Target: SprT-like domain-containing protein, from unclassified Septimatrevirus.

Target sequence: MLTKLRNYRTIVAYKKGVSTMQHPDDVQYFERLRAIGFEIAKANNIRCLVIEPKRRAGGAYGLAYLSECRISIEVRGKELMRDGGEWAKNRYRHACNLHTLAHELAHLQEHQTHGKTGHGPRFRTYETALLAAVMQLDATSPH

Starting binder, a 78-residue minibinder: MLSLEEIEKKLVKLLAKYKGTKDPKELEHLFLLIFQFKTIIEIFEEQGKDASKTKIYLKILKKAFEEAEEKIEKKEKQ

Predicted structure:
Amino acid sequence: MLTKLRNYRTIVAYKKGVSTMQHPDDVQYFERLRAIGFEIAKANNIRCLVIEPKRRAGGAYGLAYLSECRISIEVRGKELMRDGGEWAKNRYRHACNLHTLAHELAHLQEHQTHGKTGHGPRFRTYETALLAAVMQLDATSPH
Amino acid sequence: MLSLEEIEKKLVKLLAKYKGTKDPKELEHLFLLIFQFKTIIEIFEEQGKDASKTKIYLKILKKAFEEAEEKIEKKEKQ
């Protein structure tokens, strides 16, 4: 399962500039990821004001700051644990980033719709729908 | 929402489309699709639905994914 991609709520202000991005190529990559995230948020009536890179892994691949309508995404990719830990590879870095993007947007959507968010069936329904939309937009977007 | 039967039909189409892929980008896309359908199936089971048949289709697709992944990794090591 992808429970290891579970994010943690935090009230951490992240006013980090370019120093949270390690390589120039990561900046261009992240700008594309951010554009996808904003478009999907708009299409789904999710209030999302900030999508920014997460510099350090704090045990989560991304974070959702619910009161601020903000998300952060780990752009340096992490290996995913397969069911039973069988297949986690760098080749899936982009897939992990797309999933994390959908995951954090789902937290914003669930919280804005219902007043709270978790990782139950309601959350996973939102996450699954957003992941499909993110994947389709990624496949059809230039760059 | 898709029914389990509709999911099964989609899994069959995905198998036909992706079986034997040599393209790492297609493999990565299939990786997310398998995760997505696994999650949807789990939601159905938590609602009390019997997804035994649907899980068989997912297992077949997952095997095809693993076979394609293995071949791509072998080629990359040459």

Every structure and every effect on binding described here is computed from models; nothing has been measured at the bench.

## Trial 1: L27F and E28D

Two neighbouring substitutions on the binder's helix 2, L27F and E28D, are made together in the starting design, the first incumbent. The pair is predicted to be strongly deleterious, and the incumbent stays. Before the change, the binder's E28 lies against the target's Y92, H94 and A95, and its side chain hydrogen-bonds to the backbone of H94 and A95. D28 keeps only A95, by contact and by hydrogen bond. L27 has a light touch on R91 and Y92, and F27 has one on Y92 alone. Aspartate is one carbon shorter than glutamate, which may explain the lost reach to H94, but the trial cannot divide the blame between the two substitutions.

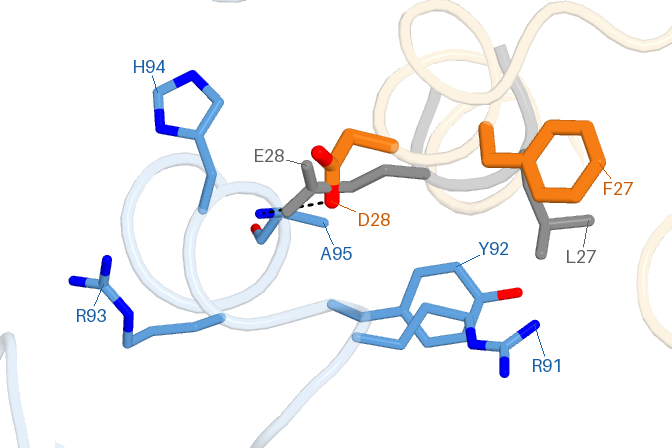
L27F and E28D, with the old side chains in gray, the new ones in orange and the target's R91, Y92, R93, H94 and A95 in blue. Throughout, dashed lines are the polar contacts of just the one model drawn; the discussion ignores those that don't recur across predictions.

## Trial 2: F31Y

The substitution F31Y, also on helix 2, is predicted to be neutral, so the incumbent is unchanged. The binder's F31 rests on the target's Y92 and A95, and Y31 rests on the same two residues. Tyrosine keeps the aromatic ring and adds a hydroxyl. The unchanged contacts suggest that the ring does the work here and that the extra polar group neither helps nor harms.

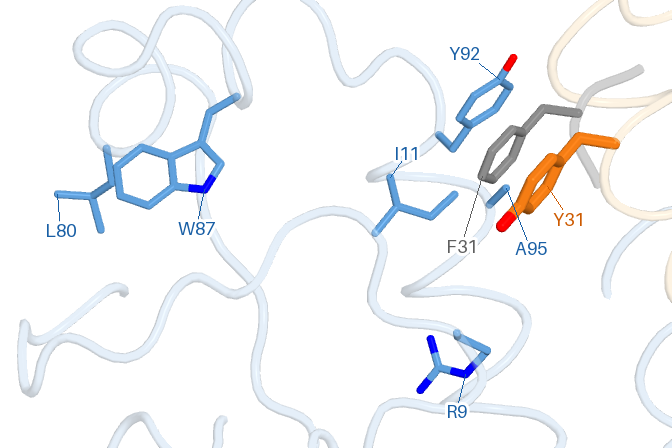
F31Y, with the target's R9, I11, L80, W87, Y92 and A95 drawn.

## Trial 3: E28R

E28R, tried alone, ranks far worse than the incumbent and is not carried forward. In the incumbent, E28 touches the target's Y92, H94 and A95 and hydrogen-bonds through its side chain to the backbone of H94 and A95. With R28, the model finds no dependable placement for the binder, so no new contacts can be read. Arginine is longer than glutamate and carries the opposite charge, so it is a plausible inference that it cannot take over glutamate's role beside H94 and A95.

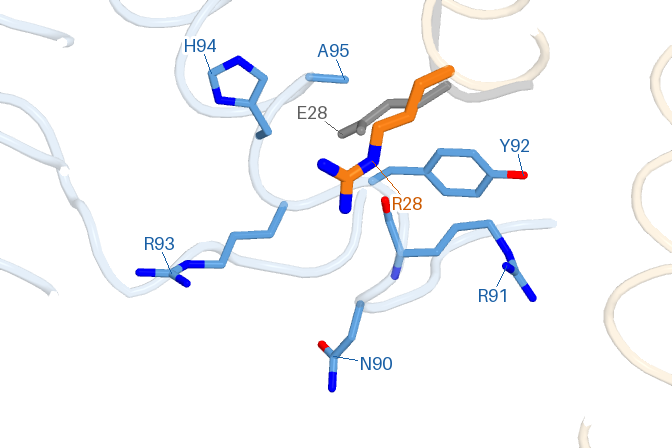
E28R, the variant laid onto the earlier design's pose, with the target's N90, R91, Y92, R93, H94 and A95 drawn.

## Trial 4: L27V and L32F

L27V and L32F together send computed binding down by a large margin, and the incumbent stands. The binder's L32 sits on helix 2 against the target's A95, L98 and M135, a greasy patch, while L27 only grazes R91 and Y92. Once both are replaced, the predicted complex is too uncertain for its contacts to be trusted. Phenylalanine is bulkier than leucine and valine is smaller, so a poorer fit at either position could be responsible. The paired trial does not say which.

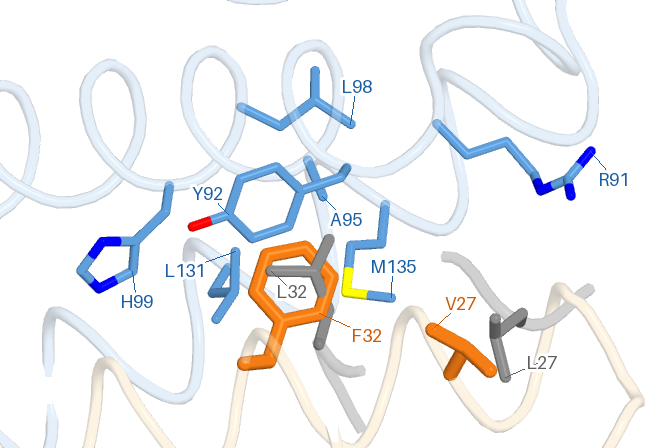
L27V and L32F, with the target's R91, Y92, A95, L98, H99, L131 and M135 drawn.

## Trial 5: L27F

On its own, L27F is expected to give a much weaker binder, and the incumbent is kept. L27 makes only slight contact with the target's R91 and Y92, and the F27 variant has no reliably modelled position on the target. So small a contact does not explain so large a predicted loss. The added size of the aromatic ring may disturb its surroundings, though the contacts do not show how. This result also means that L27F could account for much of the drop in trial 1, leaving the share of E28D there unknown.

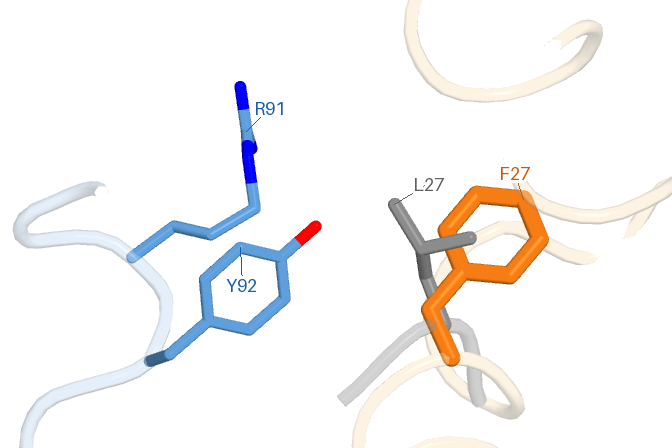
L27F, the variant laid onto the earlier design's pose, with the target's R91 and Y92 drawn.

## Trial 6: L32I and F65I

With L32I on helix 2 and F65I on helix 3, the design ranks far worse, and neither substitution is retained. In the incumbent, L32 lies on the target's A95, L98 and M135, and F65 lies on the ring of Y92. The model offers no trustworthy arrangement for the double variant. Isoleucine is greasy, like both residues it replaces, so loss of hydrophobic character is not the likely cause. Its branched shape at position 32, or the missing aromatic ring at position 65, may be, but the two effects cannot be separated.

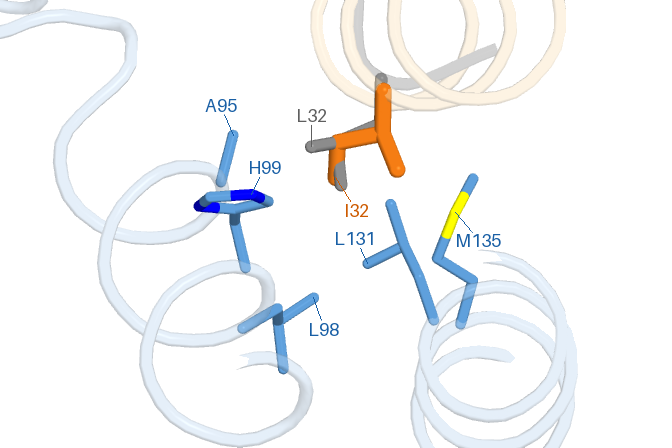
L32I, the variant laid onto the earlier design's pose, with the target's A95, L98, H99, L131 and M135 drawn.

## Trial 7: E28Q and F35I

Predicted affinity is much lower with E28Q and F35I, and the incumbent holds its place. E28 contributes its contacts to Y92, H94 and A95 and its side-chain hydrogen bonds to the backbone of H94 and A95. F35, further along helix 2, sits on the target's H99 and L131. Neither replacement can be located with confidence in the modelled complex. Glutamine is nearly the same size as glutamate but has no charge, and isoleucine has no ring. Either loss could matter, and this trial isolates neither.

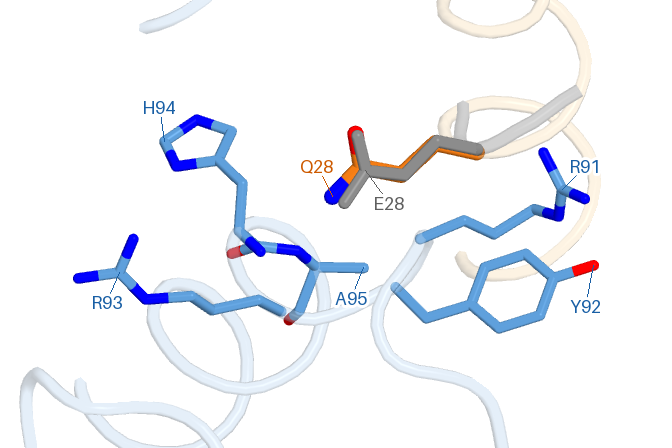
E28Q, the variant laid onto the earlier design's pose, with the target's R91, Y92, R93, H94 and A95 drawn.

## Trial 8: H29Y and L61V

H29Y on helix 2 and L61V on helix 3 are expected to make a stronger binder, and both are carried forward in a new incumbent. The old H29 reaches only the target's M135. Y29 keeps that contact, adds A139, and forms side-chain hydrogen bonds to D138 and to the backbone of A139. Elsewhere, F31 gives up its contact with A95. Position 61 has no steady contact with the target before or after. A larger aromatic side chain that can also hydrogen-bond plausibly suits this mixed patch, but because the substitutions arrive together, the gain belongs to the pair.

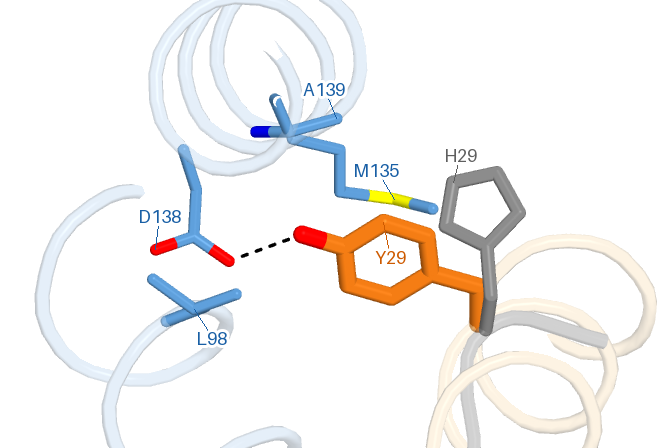
H29Y, with the target's L98, M135, D138 and A139 drawn.

## Trial 9: Q36M

Computed binding goes up by a large margin with Q36M, which joins H29Y and L61V in the incumbent. On helix 2, Q36 touches the target's L131 and A132 and hydrogen-bonds through its side chain to the backbone of T128. M36 gives up that hydrogen bond and lies against T128, L131 and A132. New contacts also appear near the start of the binder: M1 meets R122 and Y126, and L4 meets T125. An uncharged, greasy side chain probably suits L131 and A132 better than glutamine's polar amide does.

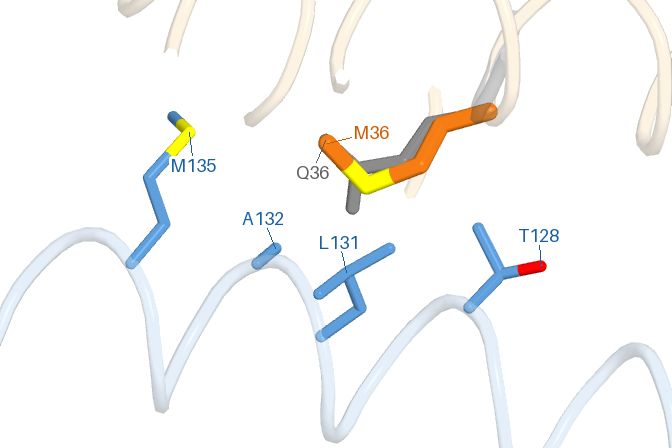
Q36M, with the target's T128, L131, A132 and M135 drawn.

## Trial 10: M36T

M36T is predicted to be neutral against the new incumbent, which therefore keeps M36. The shorter T36 still touches the target's T128 and L131 but no longer A132. At the same time, the binder's I7 and I40 gain contact with T128, while L14 loses M135. These gains and losses may roughly cancel. Threonine is smaller and more polar than methionine, so the result suggests that position 36 does not strictly require a long, greasy side chain.

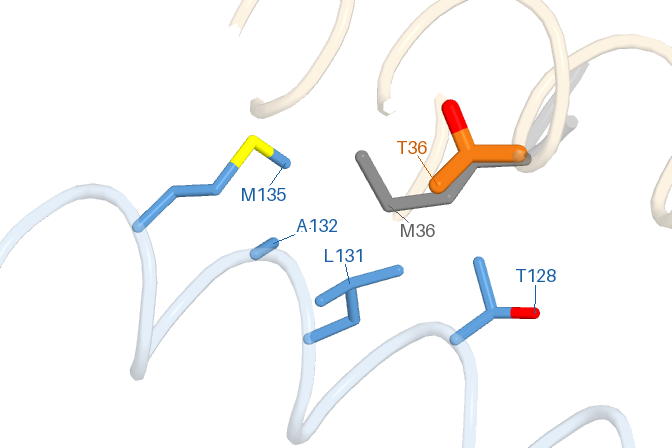
M36T, with the target's T128, L131, A132 and M135 drawn.

## Trial 11: E76K

Reversing the charge with E76K on helix 3 leaves the ranking about the same, and the incumbent is not replaced. E76 rests on the target's W87 and forms a salt bridge with R91. K76 keeps no steady contact with the target, as might be expected of a positive side chain near the positive R91. That the loss costs so little in the prediction suggests this salt bridge adds little to binding.

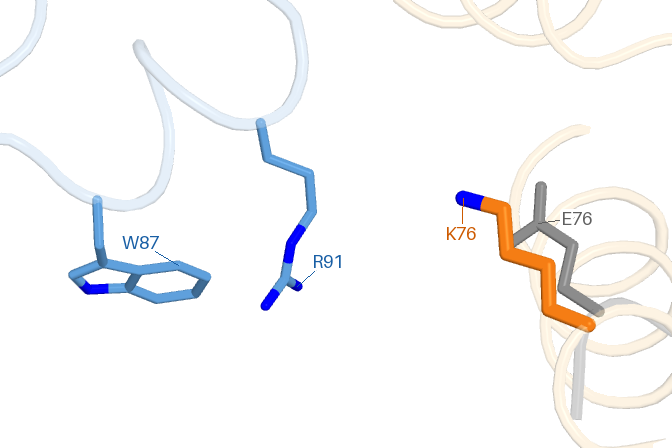
E76K, with the target's W87 and R91 drawn.

## Trial 12: L2I and K10F

L2I, near the start of the binder, and K10F, on helix 1, together make no clear difference to predicted affinity, so the incumbent remains. Both L2 and I2 lightly touch the target's T125 and A129. K10 has no steady partner, whereas F10 settles on A132 and Q136. L14, however, loses its own contact with Q136. The new aromatic contact may be partly offset by that loss, which would fit a neutral result.

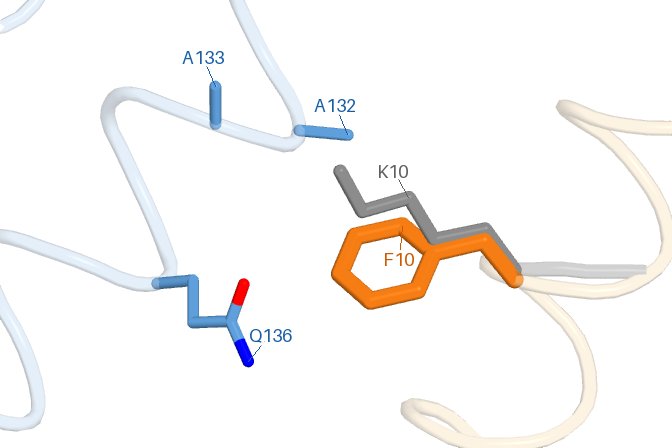
K10F, with the target's A132, A133 and Q136 drawn.

## Trial 13: E42I

The E42I substitution on helix 2 ranks level with the incumbent and is not adopted. E42 forms a salt bridge with the target's R124, and I42 only brushes that residue. Isoleucine has no charge to offer an arginine, yet the prediction barely moves. A likely reason is that the binder's E46 also pairs with R124, so one acidic partner may be enough.

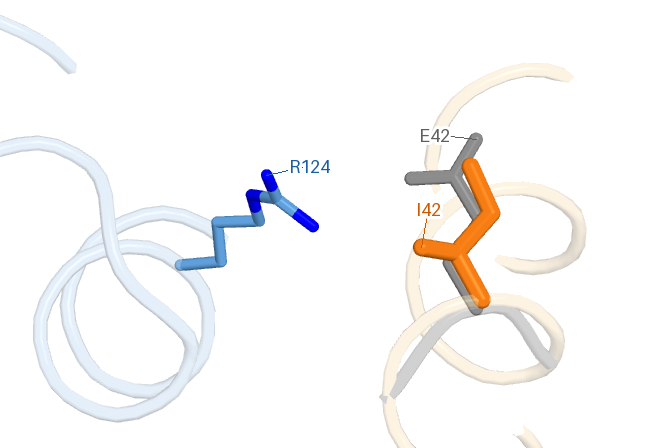
E42I, with the target's R124 drawn.

## Trial 14: L14M and A68S

L14M on helix 1 and A68S on helix 3 are together predicted to be neutral, and the incumbent stays in place. L14 lies on the target's M135 and Q136; M14 lies on A132 and Q136 instead. M36 loses its contact with A132 in the same model. Position 68 has no steady target contact with either residue. Leucine and methionine are both greasy and similar in size, so a modest exchange of contacts with little net effect is unsurprising.

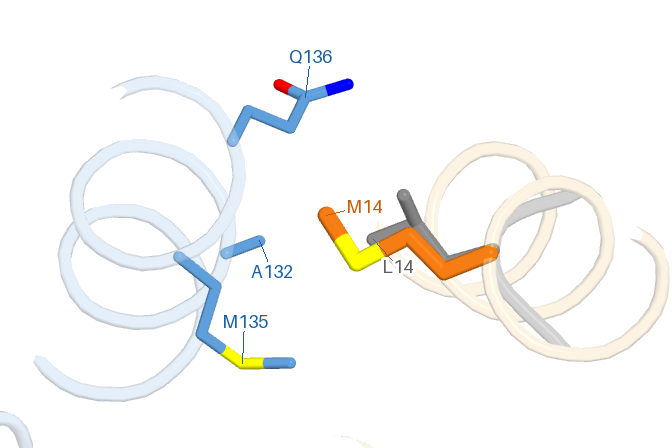
L14M, with the target's A132, M135 and Q136 drawn.

## Trial 15: Y29E and F35M

Y29E and F35M, both on helix 2, are predicted to be strongly deleterious as a pair, and the incumbent is retained. Y29 covers the target's M135, D138 and A139 and hydrogen-bonds to D138 and to the backbone of A139. E29 retains only a slight touch on M135. F35 loses L131 when it becomes M35, though H99 remains. M1 also drops its contacts with R122, T125 and Y126, while I40 gains T128. Placing a negative glutamate near the negative D138 is probably unfavorable, but F35M may share the blame.

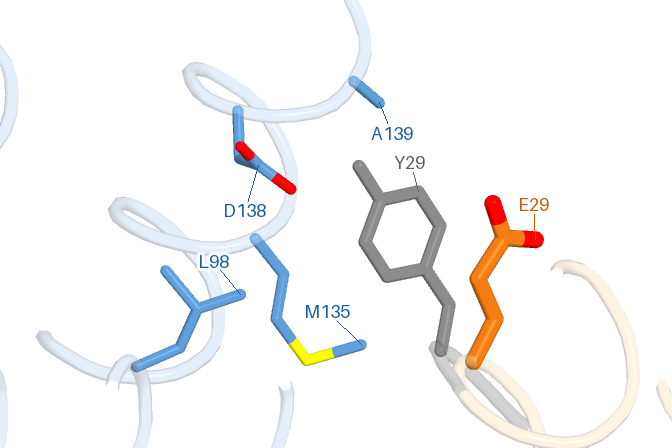
Y29E, with the target's L98, M135, D138 and A139 drawn.

## Trial 16: Y29F and E73W

Y29F on helix 2 and E73W on helix 3 leave computed binding about where it was, and the incumbent is not displaced. F29 keeps contact with the target's M135, D138 and A139 but has no hydroxyl, so both hydrogen bonds disappear. W73 makes fuller contact with R91 than E73 did, and K25 now touches D138. The aromatic ring may therefore matter more at position 29 than the hydroxyl, unless the new contacts are hiding a loss.

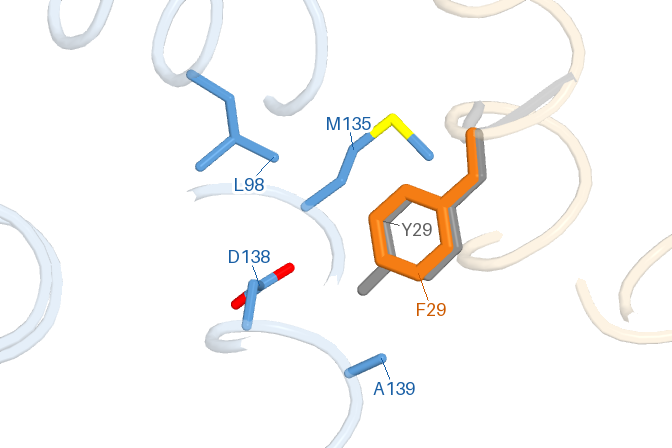
Y29F, with the target's L98, M135, D138 and A139 drawn.

## The overall best

The best design is the incumbent set in trial 9, which carries H29Y, L61V and Q36M. It ranks far better than the starting design, and its interface is modelled with confidence.

Final binder: MLSLEEIEKKLVKLLAKYKGTKDPKELEYLFLLIFMFKTIIEIFEEQGKDASKTKIYLKIVKKAFEEAEEKIEKKEKQ

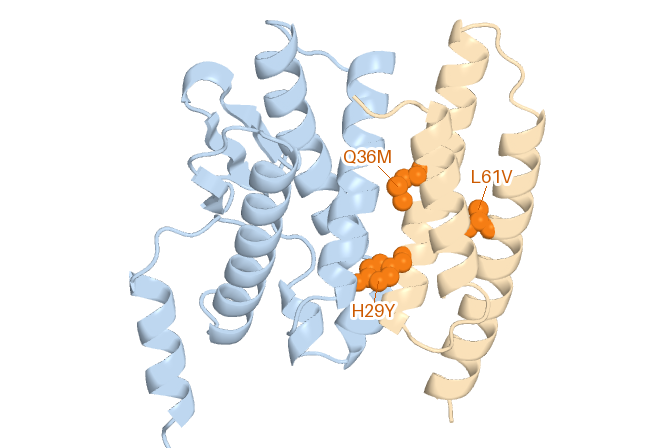
The whole final complex, with the target in pale blue, the binder in pale orange and the side chains that differ from the start as orange spheres.

## What this target wants from a binder

The predictions favor a binder whose helix 2 carries most of the interface. At position 28 they favor glutamate, beside the target's Y92, H94 and A95: arginine alone is predicted to be far worse, and aspartate and glutamine also fail, though only in pairs. Leucine is favored at position 27, where phenylalanine alone ranks far worse despite the slight contact. Leucine also looks best at 32, against A95, L98 and M135, although its replacements were only tested alongside others.

An aromatic residue is favored at position 31, near Y92, where phenylalanine and tyrosine rank alike. At position 29, near M135, D138 and A139, an aromatic also looks suitable, and an acidic residue looks risky. Phenylalanine is the safer choice at 35, by H99 and L131, and at 65, by Y92, but neither has been tested alone. At position 36, methionine or threonine is preferred to glutamine beside T128 and L131.

Some positions appear tolerant. Losing the acidic residue at 42 or 76 is predicted to cost little, even though each pairs with a target arginine. The main things to avoid are changes to E28 or L27, and new negative charge near D138.